Client: My target is a PqqD family protein from Bacillaceae: MFNKKKERNLLELVPLLANHVELQMKDGGKGVLIVQRANWAERFSIRFLKQPSFRTIQMDEYGTYALSQMKNDATVADLANAMSAHFGEDAEPVLPRLTKFIQILESQEWLVWKDE

The starting antibody Fv is: VH: EVKLQESGPSLVKPSQTLSLTCSVTGDSVTSNFWSWIRQFPGNRLEYMGFVILLGYPYYNPSLKSRISITRDTSKNQYYLDLNSVTTEDTAVYYCANDFFDYWGQGTTVTVSS VL: DIELTQSPATLSVTPGNSVSISCRASQSLDPSPFDMNLFWYQQKSHESPRLLIKYASTLASGIPSRFSGSGSGTDFTLSINSVETEDLAVYFCQQDHKGLYTFGGGTKLEIK

Where do they meet?

Consultant: Mainly along the target helix carrying P96, R97, K100 and F101, with further contacts around L11 and from I57 to G63. All structures and binding effects here are computed, not measured. Numbering is sequential along each chain. Antibody residues are marked heavy or light; the rest are the target's.

Client: The first design combines heavy S31→G and F33→V in CDR-H1, light F34→M in CDR-L1 and light Y101→K in CDR-L3. Is predicted binding worse than at the start?

Consultant: Heavy S31 has no steady contact, while heavy F33 rests on P96, T99 and K100. Light F34 nestles among Y62, G63, M83, R97 and F101, and light Y101 hydrogen-bonds to K100. Yes, it is predicted to be far worse, with no reliable binding arrangement. Losing three aromatic rings probably costs too much, so the start remains the working design.

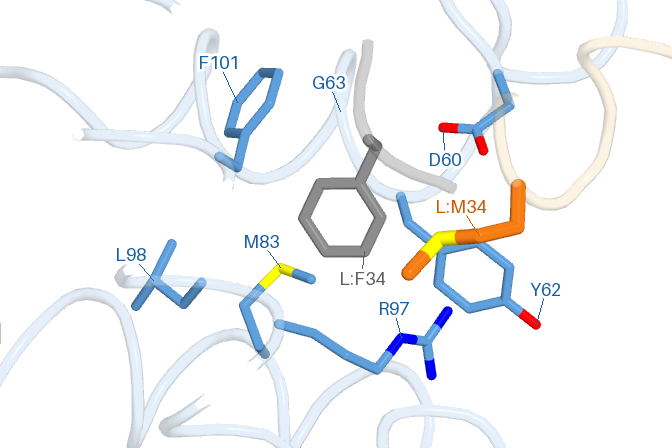
Light F34→M overlaid on the earlier pose near target Y62, M83 and F101, with the old side chain gray, the new orange and the target blue. Here and below, any dashes link polar atoms that lie close in one sampled model; a bond that most other predictions lack is treated as absent in the text.

Client: What do heavy L54→N and light K98→R do to the complex's predicted strength?

Consultant: Heavy L54, in CDR-H2, touches L11; light K98, in CDR-L3, lies against the like-charged R97. The changes are predicted to weaken it, and the placement becomes uncertain. Arginine keeps that charge repulsion, but neither change can be blamed separately.

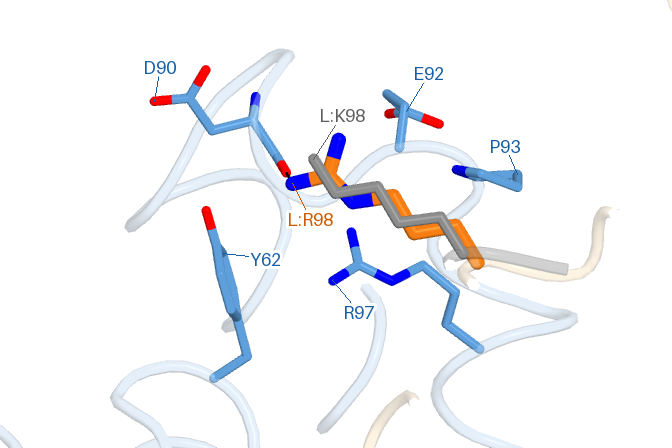
Light K98→R with target E92, P93 and R97.

Client: What is the expected binding consequence of light S32→I with light F34→L?

Consultant: Light S32, in CDR-L1, hydrogen-bonds to D60, near the pocket holding light F34. The prediction is a decline, without a trustworthy pose. Isoleucine has no hydroxyl for D60, and leucine probably fills the pocket less well.

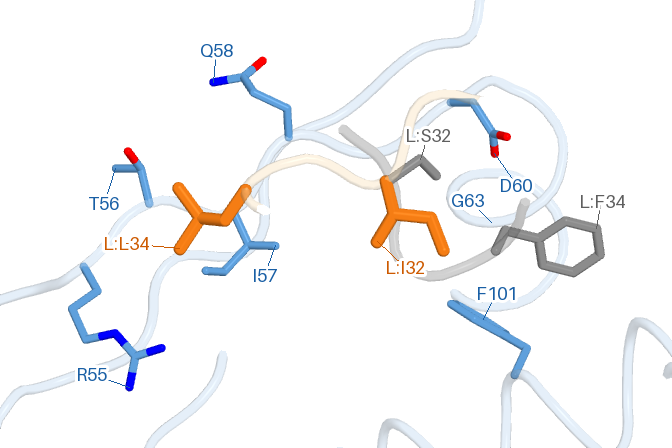
Light S32→I and F34→L overlaid on the earlier pose near target I57, D60 and F101.

Client: Do heavy S31→Y and F33→L with light F34→D and Y101→F leave predicted binding better or worse?

Consultant: These revisit uncontacted heavy S31, the pocket ring of light F34, and heavy F33 and light Y101, which both meet K100. Far worse, by prediction, with no settled pose. Burying aspartate in a largely nonpolar pocket is probably costly, and phenylalanine lacks tyrosine's hydrogen-bonding hydroxyl.

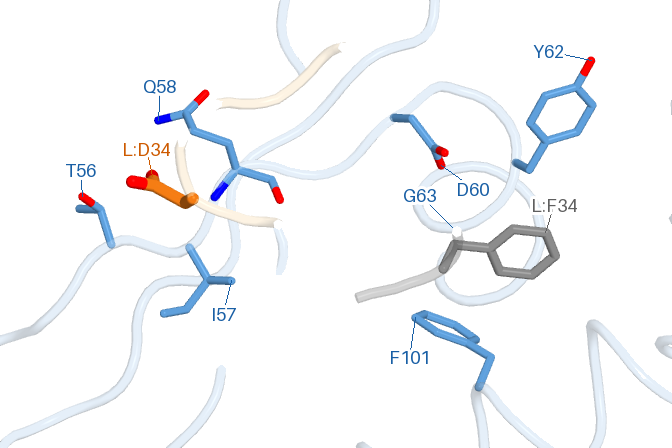
Light F34→D overlaid on the earlier pose near target D60, Y62 and F101.

Client: Is heavy G55→F with light F34→L worse than the working design?

Consultant: Heavy G55, in CDR-H2, makes no lasting contact, whereas light F34 sits in its pocket. Yes, predicted binding is far worse, and the arrangement is unresolved. Besides shrinking the pocket side chain, this may strain a loop shape that needs glycine.

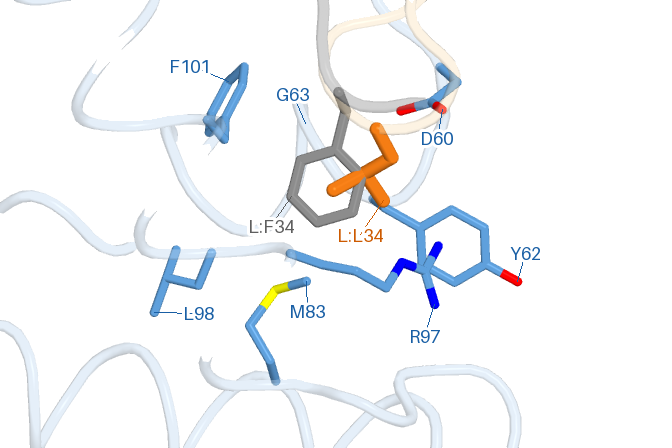
Light F34→L overlaid on the earlier pose near target Y62, M83 and F101.

Client: How do light S32→N and F34→E affect the complex?

Consultant: The originals supply the D60 hydrogen bond and the pocket contacts. The pair is predicted to weaken it greatly, leaving no dependable pose. Glutamate plausibly suits neither the pocket nor nearby acidic D60, though light F34 never changes alone in these designs.

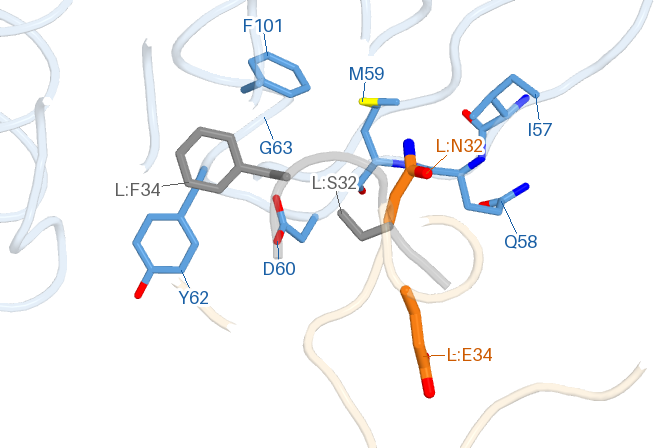
Light S32→N and F34→E overlaid on the earlier pose near target D60, Y62 and F101.

Client: How would you sum up heavy L54→M and Y58→L with light D96→E and K98→Q?

Consultant: In CDR-H2, heavy L54 touches L11 and heavy Y58 covers P93 and P96. In CDR-L3, light D96 forms a salt bridge with K100, and light K98 adjoins R97. A steep predicted decline, with uncertain placement. Removing a ring from the prolines and lengthening the salt-bridge partner may both contribute.

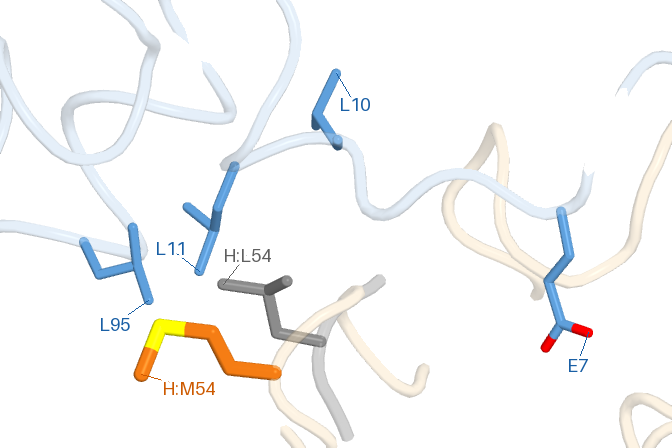
Heavy L54→M with target L10, L11 and L95.

Client: Is modelled binding better or worse with heavy F33→W and I52→L?

Consultant: Heavy F33 and heavy I52, the latter in CDR-H2, both press on P96. Worse, the prediction says, and no convincing pose emerges. Tryptophan may be too bulky, or leucine the wrong shape. The start is still the working design.

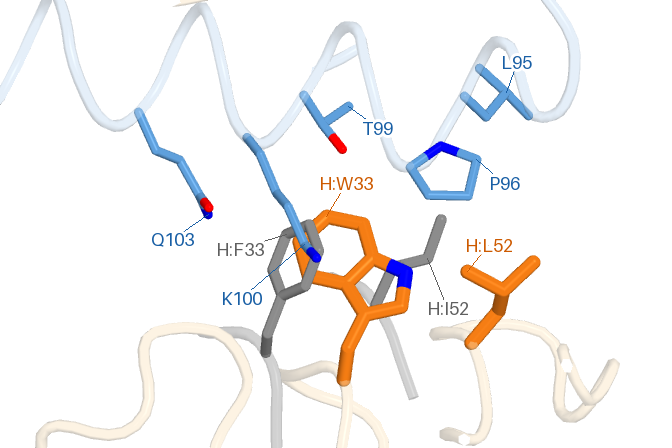
Heavy F33→W and I52→L with target P96, T99 and K100.

Client: Is the design with heavy S28→W and I52→F plus light P33→L and Y101→H predicted to bind worse?

Consultant: Heavy S28, in CDR-H1, has no regular partner, and heavy I52 touches P96. Light P33, in CDR-L1, meets I57, M59 and F101, while light Y101 bonds to K100. No, predicted binding is better, and this becomes the working design.

Heavy W28 lies against K5 and E7 and hydrogen-bonds to K5's backbone. Heavy F52 spans L95, P96 and T99, and light L33 meets I57, F101 and W110. Light H101 only grazes K100. Elsewhere, light F34 gains L98 and heavy Y58 loses P96. Broader packing probably explains the gain, but no single change can claim it.

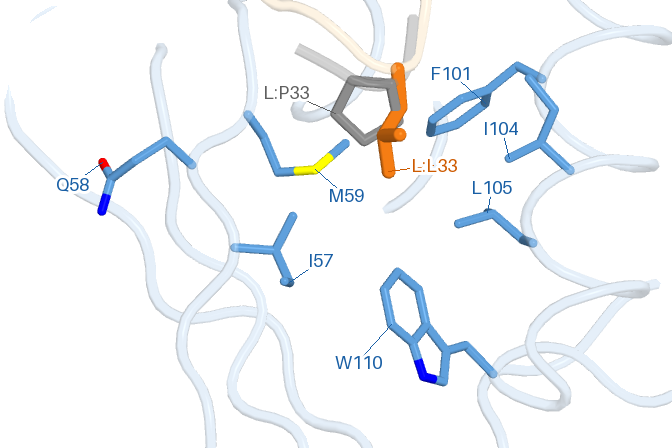
Light P33→L with target I57, F101 and W110.

Client: What do heavy W28→S and F50→H do to the complex?

Consultant: Heavy W28 holds K5 and E7; heavy F50, in CDR-H2, rests on P96. The changes are expected to weaken it and leave the pose in doubt, so neither is kept. Serine presumably cannot cover the same surface, and histidine is a more polar partner for proline.

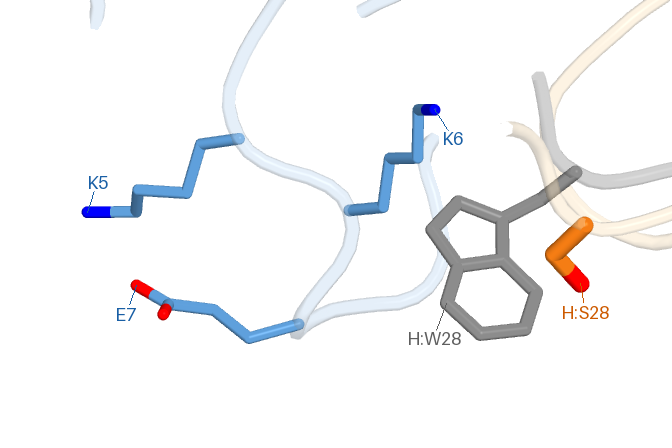
Heavy W28→S with target K5, K6 and E7.

Client: What is your short verdict on heavy T30→S with light Y55→F?

Consultant: Heavy T30, in CDR-H1, hydrogen-bonds to E7, and light Y55, in CDR-L2, leans on I104. A predicted improvement, so both join the working design. Each new residue keeps the same contact, which leaves the gain unexplained.

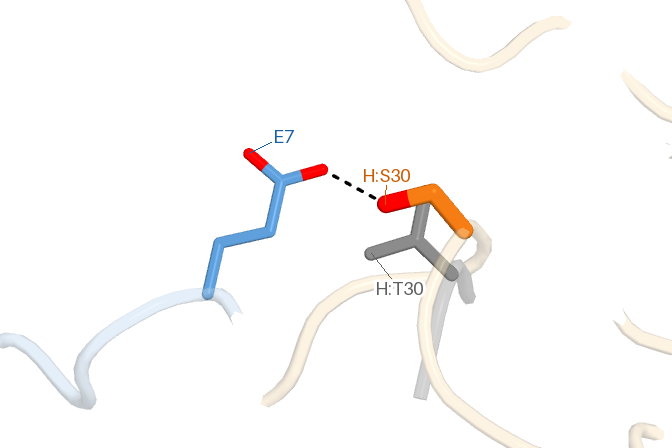
Heavy T30→S with target E7.

Client: With heavy D98→N and light G99→V, how does predicted binding compare with the working design's?

Consultant: Heavy D98, in CDR-H3, only brushes K100 and Q103; light G99, in CDR-L3, has no stable contact. It is better, as modelled, and both changes carry forward. Heavy N98 hydrogen-bonds to Q103, light V99 fits against P96 and R97, and light D96 now also packs against K100. The amide partner and added nonpolar surface may each help.

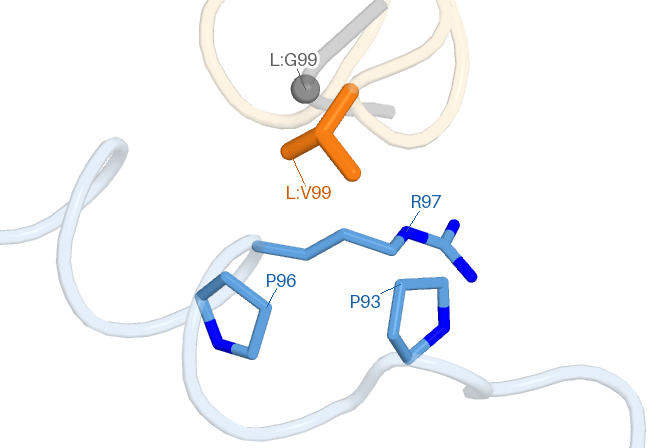
Light G99→V with target P93, P96 and R97.

Client: Is heavy L54→N alone worse than the working design?

Consultant: The leucine still touches L11. No, the new design is predicted to bind better, and we keep it. Heavy N54 merely skims L11 and L95, while heavy F52 picks up L11, perhaps making the leucine dispensable. The earlier decline with this change came alongside light K98→R and without heavy F52, so context may matter.

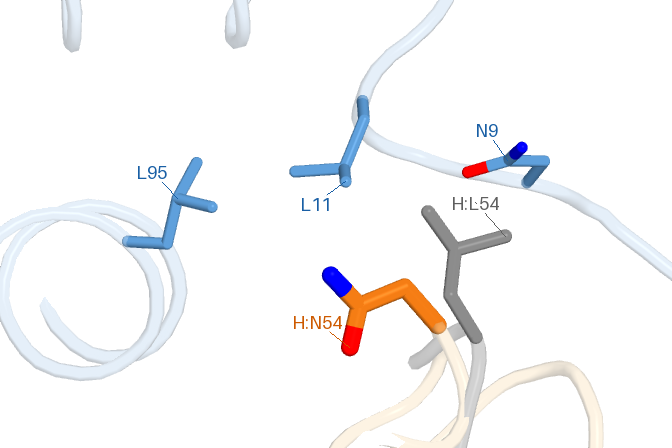
Heavy L54→N with target N9, L11 and L95.

Client: What does heavy N32→D do to the complex's computed strength?

Consultant: This CDR-H1 asparagine hydrogen-bonds to Q103. Nothing notable changes in the prediction, so the working design stands. Aspartate keeps the bond, probably because either side chain can accept it.

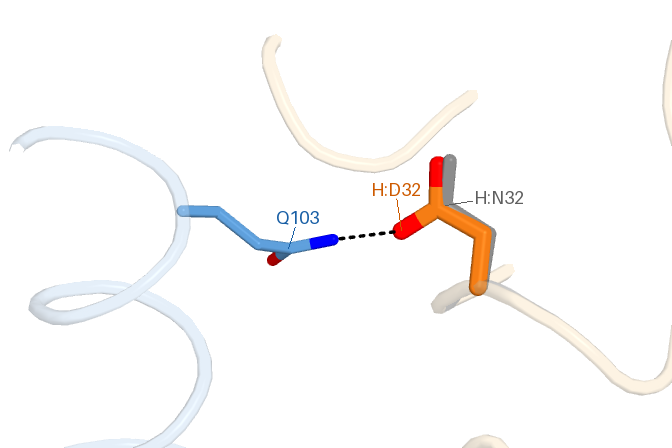
Heavy N32→D with target Q103.

Client: Which design is best overall?

Consultant: The one carrying heavy S28→W, T30→S, I52→F, L54→N and D98→N, with light P33→L, Y55→F, G99→V and Y101→H. Its predicted binding is far better than the start's, and its interface is confidently modelled: VH: EVKLQESGPSLVKPSQTLSLTCSVTGDWVSSNFWSWIRQFPGNRLEYMGFVFLNGYPYYNPSLKSRISITRDTSKNQYYLDLNSVTTEDTAVYYCANNFFDYWGQGTTVTVSS VL: DIELTQSPATLSVTPGNSVSISCRASQSLDPSLFDMNLFWYQQKSHESPRLLIKFASTLASGIPSRFSGSGSGTDFTLSINSVETEDLAVYFCQQDHKVLHTFGGGTKLEIK

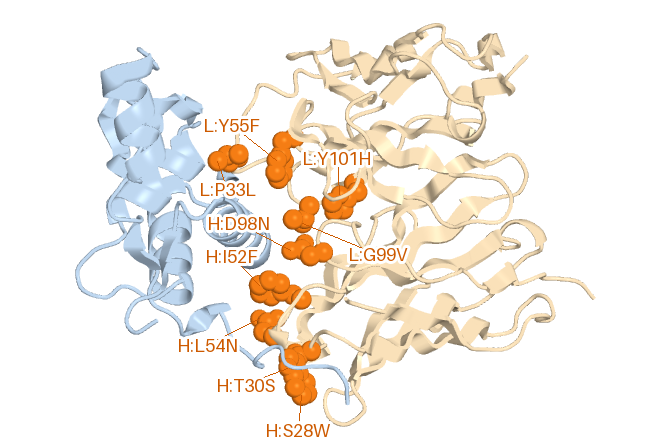
The final complex, with the target pale blue, the antibody pale orange and side chains differing from the start as orange spheres.

Client: What does this target want from a binder?

Consultant: The predictions favor aromatic rings around P96, from heavy F33, F50, F52 and Y58, and light F34 in the pocket beside F101. They favor nonpolar packing from light L33 near W110, heavy F99 and light F55 on I104, and light V99 on P96. Heavy W28 extends the interface to K5 and E7.

Around that packing, they favor acidic light D35 and D96 opposite R97 and K100, with hydrogen bonds from heavy S30 to E7, heavy N32 and N98 to Q103, light S32 to D60 and light H101 to K100.

They argue against shrinking or charging light F34 and against replacing heavy F33. Every such design loses predicted binding, although each also carries other changes.